Side-chain replacements in a nanobody against a DUF370 protein

The target is a DUF370 domain-containing protein from a Clostridiaceae bacterium.

Target sequence: MAMYVNIGADIVMSAKNIIGVFDLDLLSAESVQPTNLKLLKMYEDSGFLHIIGDKIPRMAVLTLTGVWLSPLSPETLRQRLEKS

Starting nanobody, numbered sequentially along the chain: QVQLQESGGGLVQPGGSLRLSCIASGRLSGIRVKGWFRQVPGKERTFVSGIDPELGLRYYVNSVKGRFTISRDRAKNTVYLQMNSLKPEDTAVYYCAAYDSSRDTEYWGQGTQVTVSS

The two are predicted to dock like this:
Amino acid sequence: MAMYVNIGADIVMSAKNIIGVFDLDLLSAESVQPTNLKLLKMYEDSGFLHIIGDKIPRMAVLTLTGVWLSPLSPETLRQRLEKS
Amino acid sequence: QVQLQESGGGLVQPGGSLRLSCIASGRLSGIRVKGWFRQVPGKERTFVSGIDPELGLRYYVNSVKGRFTISRDRAKNTVYLQMNSLKPEDTAVYYCAAYDSSRDTEYWGQGTQVTVSS
């Protein structure tokens, strides 16, 4: 697993900081654990929600310090994480 | 098959307000309206604001935070963008966009012109 990963538009972060990855195209309130949903909403409310690039967001990357909205798909991120 | 229609654009003075609507129609199963983009002639469309009402997340680029508010009426298949405190730099054609994950396809409306004249 890569120690660092590009999550879109030249934003690189440590893979260890990633708590979860959510598919914004398929997501419903019923498919997200309540604690993760609360954390996502807390970050949005407190200004720690970051938008990567200028294309339609396809995933949300939840981390220890905020949430990033990325035009990459969760599958693309998974593939990047599996490279050594 | 999926049609998006923007409305609510117009000419407004700086400091004024407009409310855009995006109505989705046609075969909507699996379609999610994602939000709003804008385009100045000669430039690429850029993201303005998005919404996922199922998660309660609303997102804004920094240049519009505090001035624009996105909302959704699920019963009417409509997404709104309330634009307050408009500035000349907000002048653009505004598009709504939707995504169909089963076909990996983006859908775009025809756009609505917003002009903020100094």
């Amino acid at each position: 697993m890569a120690m660092y990963v590009n999550i879109g538009a030249d934003i690189v972060m440590s893979a260890k900081n990633i708590i979860g990855v959510f598919d914004l195209d398929l997501l419903s309130a019923e498919s997200v654990q309540p604690t993760n949903l609360k954390l996502l909403k807390m970050y949005e409310d407190s200004g720690f929600l970051h938008i990567i690039g200028d294309k339609i967001p396809r995933m949300a990357v939840l981390t220890l310090t905020g949430v990033w909205l990325s035009p990459l798909s969760p599958e693309t991120l998974r593939q990047r994480l599996e490279k050594s | 098959q999926v049609q998006l229609q923007e409305s609510g654009g117009g000419l407004v003075q700086p400091g004024g307000s407009l409310r855009l609507s995006c109505i989705a129609s046609g075969r909507l199963s699996g379609i999610r309206v994602k939000g709003w983009f804008r385009q100045v002639p000669g430039k690429e469309r850029t993201f303005v604001s998005g919404i996922d009402p199922e998660l309660g997340l609303r997102y804004y680029v920094n240049s519009v935070k505090g001035r624009f508010t996105i909302s959704r009426d699920r019963a009417k298949n409509t997404v709104y963008l309330q634009m307050n405190s408009l500035k000349p730099e907000d002048t653009a054609v505004y598009y709504c966009a939707a995504y169909d994950s089963s076909r990996d396809t983006e859908y775009w409306g025809q756009g609505t012109q917003v002009t903020v004249s100094s």

All structures and changes in binding described here are computed, and none has been checked by experiment.

The starting nanobody is the first template, the best binder so far against which a new design is judged. The first design puts glutamate in place of its Tyr59, a CDR2 residue resting on the target's Leu49, Ile51 and Leu69. The binder is predicted to be looser than the template. It has no reliable pose, but a carboxylate probably suits these nonpolar strand residues poorly.

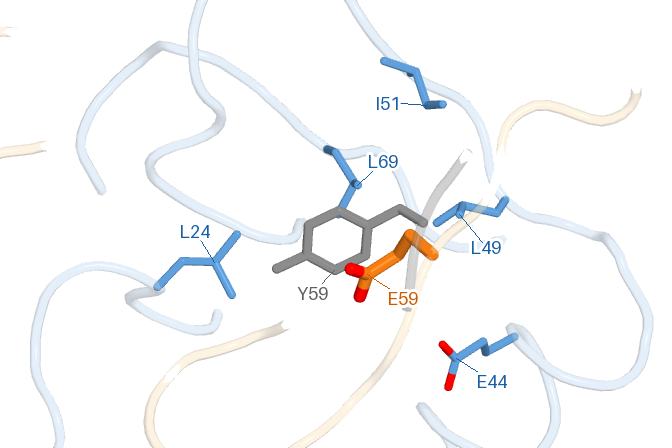
Glutamate (orange) in place of binder Tyr59 (gray), with target residues including Leu49, Ile51 and Leu69 in blue. Here and below, any dashes link polar atoms that lie close in one sampled model; the text follows the consensus of the predictions, so the two can differ.

The next design has phenylalanine in place of Leu55, which touches target Leu27, Val32 and Leu37, and serine in place of Tyr59 on the strand patch. Together they compromise predicted affinity. The new contacts are uncertain, and either extra bulk at 55 or the missing ring at 59 could be responsible.

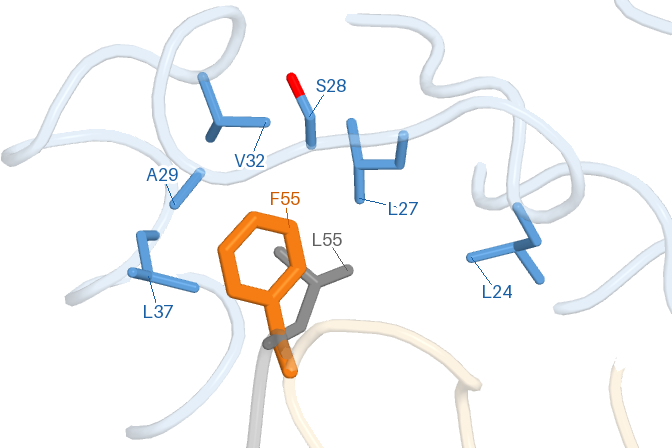
Phenylalanine in place of Leu55, with target Leu27, Val32 and Leu37.

Proline now goes in place of Leu57, which lies against Leu40 and Lys41 of a target helix, and glycine in place of Ser101, which meets target Leu26. According to the prediction, the binder becomes worse at holding the target. No dependable pose emerges, though both replacements could alter loop shape as well as packing.

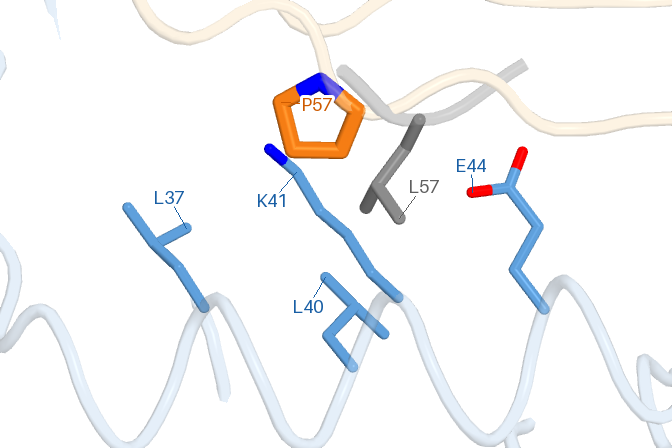
Proline in place of Leu57, with target Leu40 and Lys41.

Another design carries histidine in place of Asp52, which only grazes target Leu24 and Leu27, and isoleucine in place of Leu55, beside target Leu27, Val32 and Leu37. Predicted binding is improved, and this design becomes the template. His52 packs against target Leu24 and Leu27 and hydrogen-bonds to the Leu24 backbone, a bond that binder Lys34 gives up. Ile55 keeps target Leu27 and Leu37, and its backbone bonds to target Lys41. Exchanging a charge for a ring beside leucines plausibly helps, but neither replacement can be credited alone.

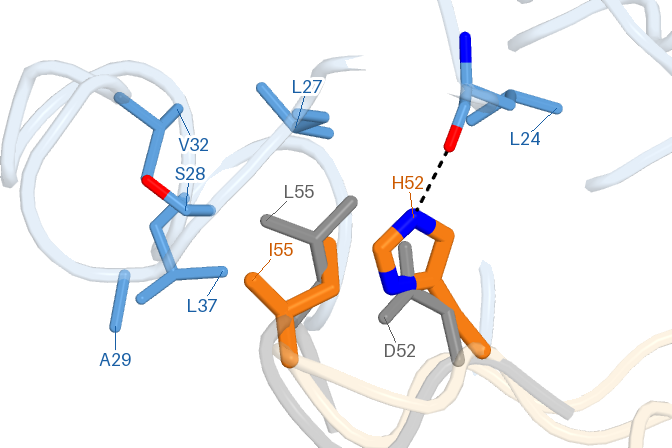
Histidine in place of Asp52 and isoleucine in place of Leu55, with target Leu24, Leu27 and Leu37.

Asparagine then goes in place of His52, beside target Leu24 and Leu27, and aspartate in place of Tyr59, here touching target Pro57 and Leu69. One would expect this design to bind far more weakly than the template. Its placement is unresolved, but trading both rings for small polar groups probably costs nonpolar packing.

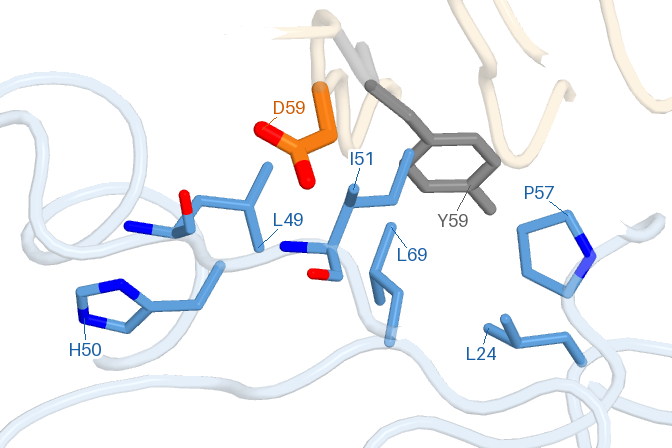
Aspartate in place of Tyr59, with target Pro57 and Leu69.

Proline is tried in place of Gly56, which sits at the edge of target Lys41 and Glu44. The modelled binder is looser than the template. Pro56 reaches target Leu37, but the pose shifts, parting binder His52 from its packing on target Leu24 and binder Phe47 from target Pro57. The loop may need a backbone shape that proline cannot adopt.

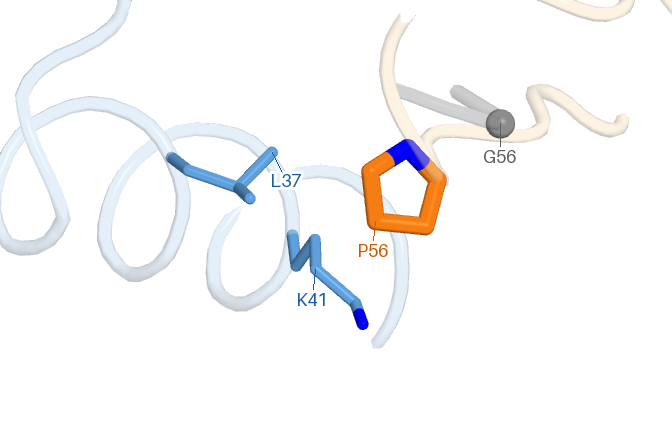
Proline in place of Gly56, with target Leu37 and Lys41.

Next come tryptophan in place of His52, which bonds to the target's Leu24 backbone, and histidine in place of Glu54, which touches target Ser28. Introduced together, they lower computed affinity. His54 still meets Ser28, while Trp52 lies against target Leu24, Pro57 and Leu69 without the hydrogen bond. The larger ring may displace binder Phe47, which loses its contact with that proline.

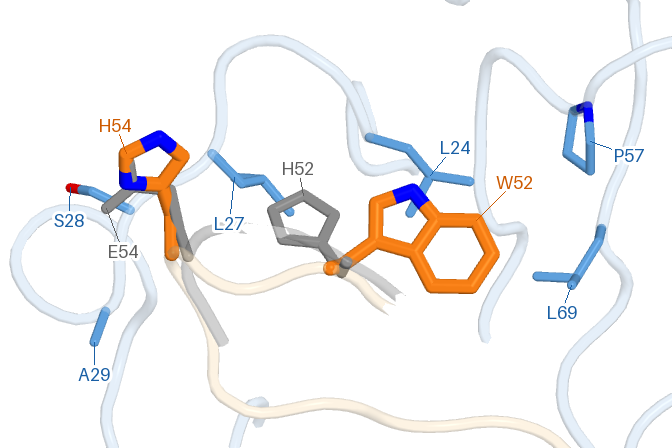
Tryptophan in place of His52 and histidine in place of Glu54, with target Leu24, Ser28, Pro57 and Leu69.

In CDR3, arginine goes in place of Tyr99, which has no lasting target contact in this template. The prediction makes the binder better at holding the target, so the replacement is carried forward. Arg99 forms a salt bridge with target Asp25 and lies along target Ile56 and Arg58. The latter brings a like charge close but also pairs with binder Asp104. The gain may reflect these charge pairs or simply the removal of an idle ring.

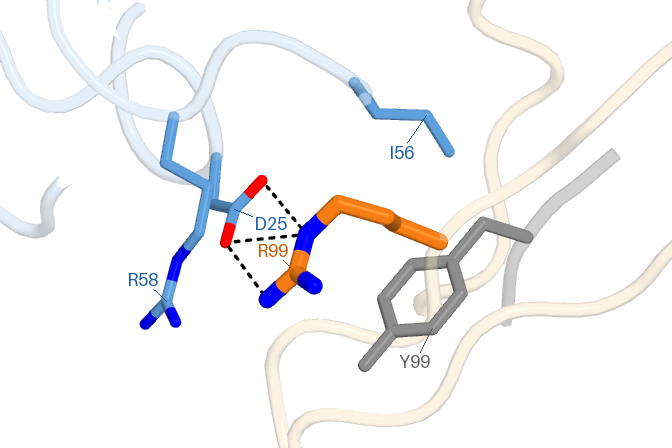
Arginine in place of Tyr99, with target Asp25, Ile56 and Arg58.

The following design has aspartate in place of Gly56, at the fringe of the target helix, and isoleucine in place of Leu57, which contacts target Leu40, Lys41, Glu44 and Leu49. Computed binding is impaired. Asp56 adds hardly any contact, and Ile57 no longer reaches Leu49, perhaps because it branches closer to the backbone.

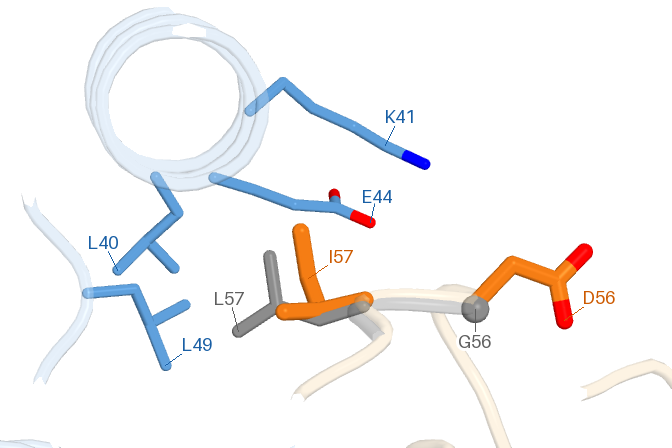
Aspartate in place of Gly56 and isoleucine in place of Leu57, with target Leu40, Lys41, Glu44 and Leu49.

Valine in place of that same Leu57 is paired with tryptophan in place of Ser101, now against target Asp25. Much weaker binding than the template's is expected. Val57 only skims the helix, and although Trp101 touches target Asp25 and Leu26, binder Lys34 loses its salt bridge to that aspartate. Short reach at 57 and crowding at 101 may both contribute.

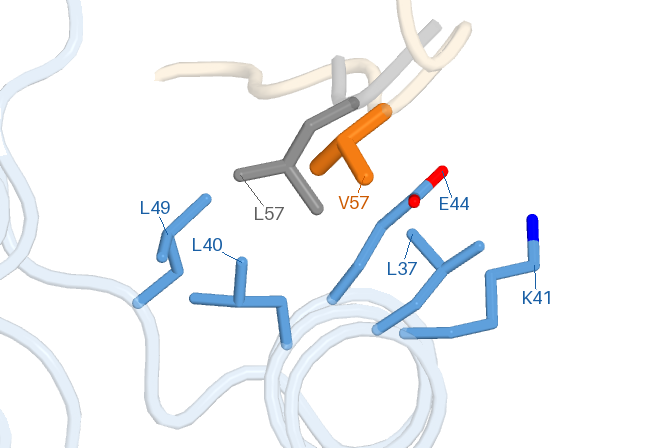
Valine in place of Leu57, with target Leu37, Leu40 and Glu44.

Asparagine goes in place of Leu57 on the target helix, and isoleucine in place of Tyr59, which covers target Leu49, Ile51, Pro57 and Leu69. The binder is predicted to be far looser. In a shifted pose, Asn57 touches only target Lys41, and Ile59 meets target Glu44, Leu49 and Leu69 but misses Ile51 and Pro57. Lost hydrophobic packing is the likely cause.

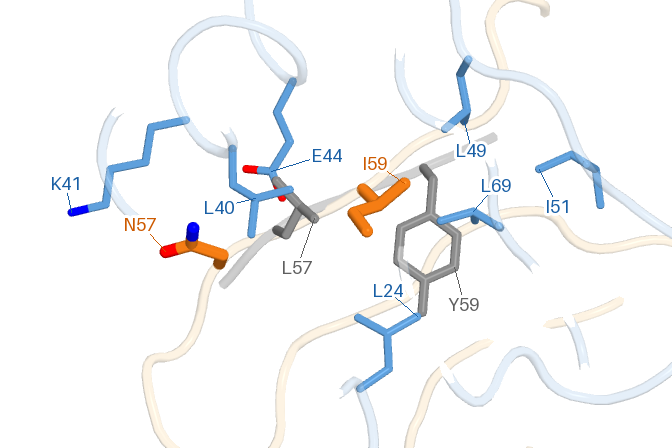
Asparagine in place of Leu57 and isoleucine in place of Tyr59, with target Lys41, Leu49, Ile51 and Leu69.

Glutamine in place of Arg99, the partner of target Asp25, comes with tryptophan in place of Glu106, which rests on target Ile56. With both introduced, predicted affinity is roughly conserved, and the template stays. Gln99 makes no persistent contact and Trp106 scarcely reaches Ile56. The contacts do not explain the result, which suggests that the salt bridge from position 99 is dispensable.

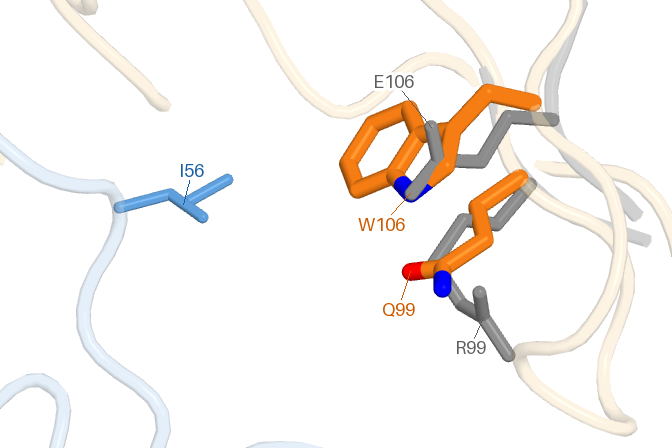
Glutamine in place of Arg99 and tryptophan in place of Glu106, with target Ile56 and the old binder overlaid on the new pose.

Threonine is put in place of the binder's Arg58, whose backbone hydrogen-bonds to target Glu44. By the prediction, the binder is no better or worse at holding the target, and the template is unchanged. Thr58 makes little contact, but binder Lys65 gains a salt bridge to Glu44, which may offset the lost bond.

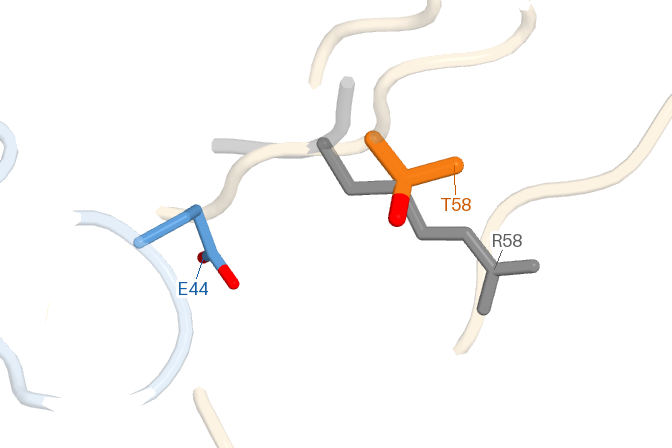
Threonine in place of binder Arg58, with target Glu44.

Isoleucine goes in place of Lys34 in CDR1, which pairs with target Asp25 and touches target Ile56, and valine in place of Thr105, which has no regular target partner. Modelled binding is impaired. Neither new side chain engages the target, so the loss of the lysine's contacts is the simplest explanation.

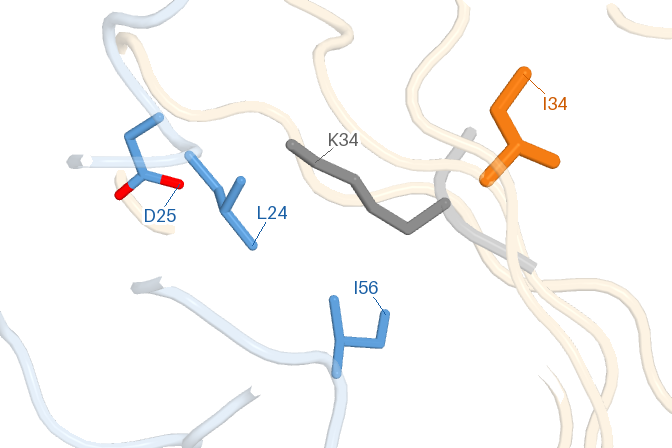
Isoleucine in place of Lys34, with target Asp25 and Ile56.

Glutamate in place of Gly56, marginally in contact with target Lys41 and Glu44, is combined with threonine in place of binder Arg58, bonded to that Glu44. One would expect tighter binding, and this design becomes the template. The Glu56 backbone hydrogen-bonds to target Lys41, Thr58 stays peripheral, and binder Tyr59 gains contact with target Glu44. Since threonine alone was neutral, Glu56 probably supplies the gain, perhaps with its help. No salt bridge to Lys41 appears, so the benefit may lie in how the loop settles.

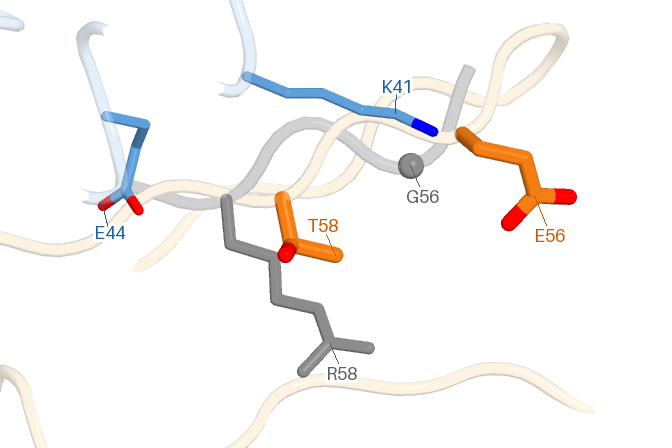
Glutamate in place of Gly56 and threonine in place of binder Arg58, with target Lys41 and Glu44.

Isoleucine then goes in place of the peripheral Thr58, and glutamate in place of Tyr59, which now spans target Glu44, Leu49, Ile51, Pro57 and Leu69. The prediction is a far looser binder. Ile58 remains peripheral, while Glu59 loses Ile51 and Pro57 and brings its charge near Glu44. Repulsion probably compounds the lost packing.

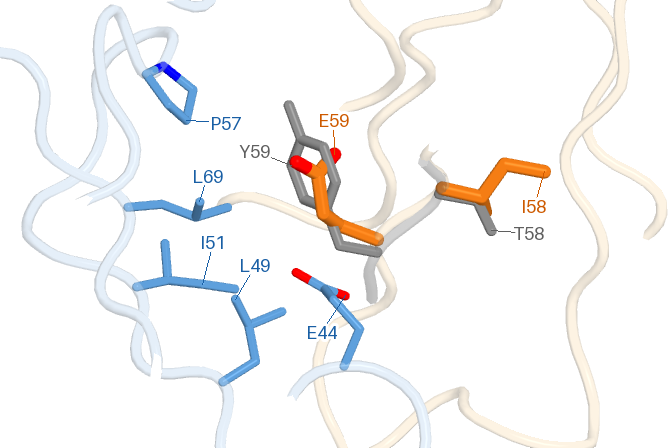
Isoleucine in place of Thr58 and glutamate in place of Tyr59, with target Glu44, Leu49 and Leu69.

Methionine in place of Leu57, here resting on target Leu40, accompanies isoleucine in place of Tyr59 on the strand patch. The pair severely compromises computed affinity. Met57 keeps Leu40, but Ile59 retains only target Leu69, and binder Lys34 loses its salt bridge. Position 59 seems to need the breadth of a ring as well as nonpolar character.

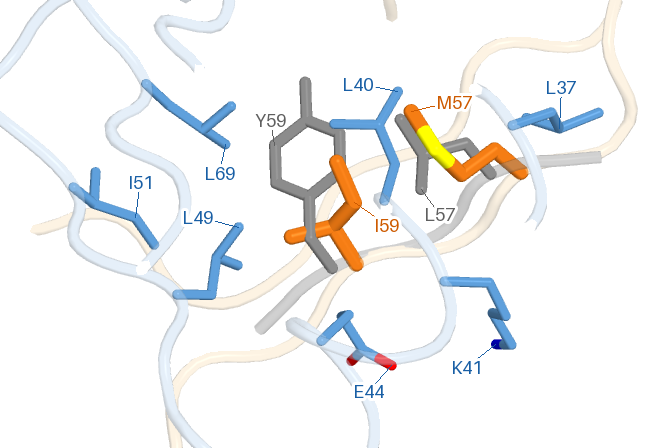
Methionine in place of Leu57 and isoleucine in place of Tyr59, with target Leu40, Ile51 and Leu69.

Alanine goes in place of Ser101, which touches target Asp25. According to the prediction, the binder holds the target less well. Ala101 keeps the contact, but binder Lys34 separates from target Asp25 and Ile56. The serine hydroxyl may help organize this polar region, although no hydrogen bond from it to the target is seen.

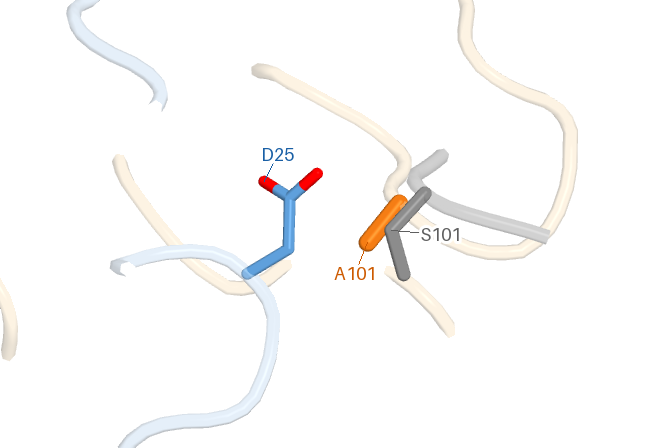
Alanine in place of Ser101, with target Asp25.

Arginine returns in place of Thr58, which brushes target Glu44, along with tyrosine in place of Ala97, which sits against target Ile56. Predicted binding is impaired. The arginine gains a salt bridge and a backbone hydrogen bond to Glu44, and Tyr97 still meets Ile56. However, binder Phe37 leaves target Lys55 and binder Phe47 loses its bond to target Asp54, suggesting that the tyrosine crowds this target loop.

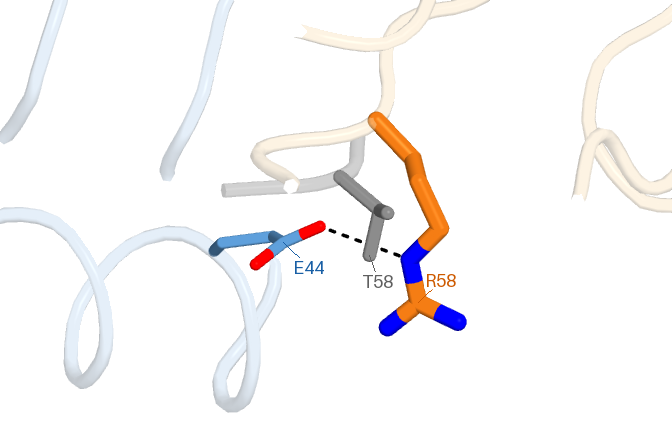
Arginine in place of Thr58, with target Glu44.

The best design overall carries His52, Ile55, Glu56, Thr58 and Arg99. It is predicted to bind far better than the starting nanobody, with moderate confidence in the modelled interface.

Final sequence: QVQLQESGGGLVQPGGSLRLSCIASGRLSGIRVKGWFRQVPGKERTFVSGIHPEIELTYYVNSVKGRFTISRDRAKNTVYLQMNSLKPEDTAVYYCAARDSSRDTEYWGQGTQVTVSS

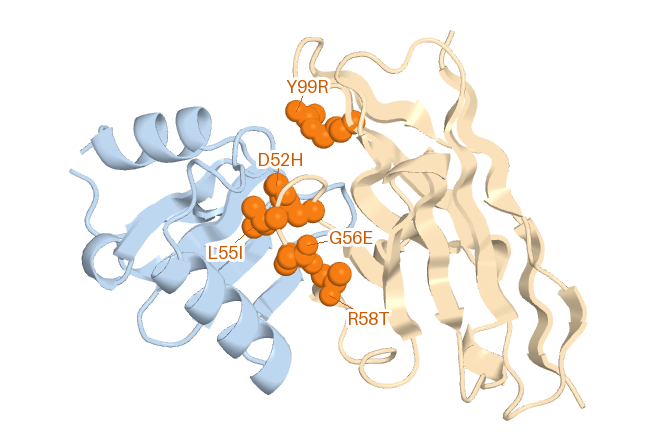
The final complex, with the target pale blue, the binder pale orange and the side chains that differ from the start as orange spheres.

The predictions favor a binder whose CDR2 covers the target's nonpolar surface. That means tyrosine at 59 over target Leu49, Ile51, Pro57 and Leu69, leucine at 57 against target Leu40, and histidine at 52 together with isoleucine at 55 around target Leu24, Leu27 and Leu37. Glutamate at 56 with threonine at 58 suits the edge of the helix. Around target Asp25 they favor lysine at 34, serine at 101 and, less strictly, arginine at 99, while a small Ala97 and the framework's Phe37 and Phe47 accommodate the target's Asp54 to Ile56 loop. They disfavor acidic or smaller side chains at 59, proline at 56 and alanine at 101. On the weaker evidence of paired replacements, they also disfavor departures from leucine at 57 and bulky rings at 52, 55, 97 or 101.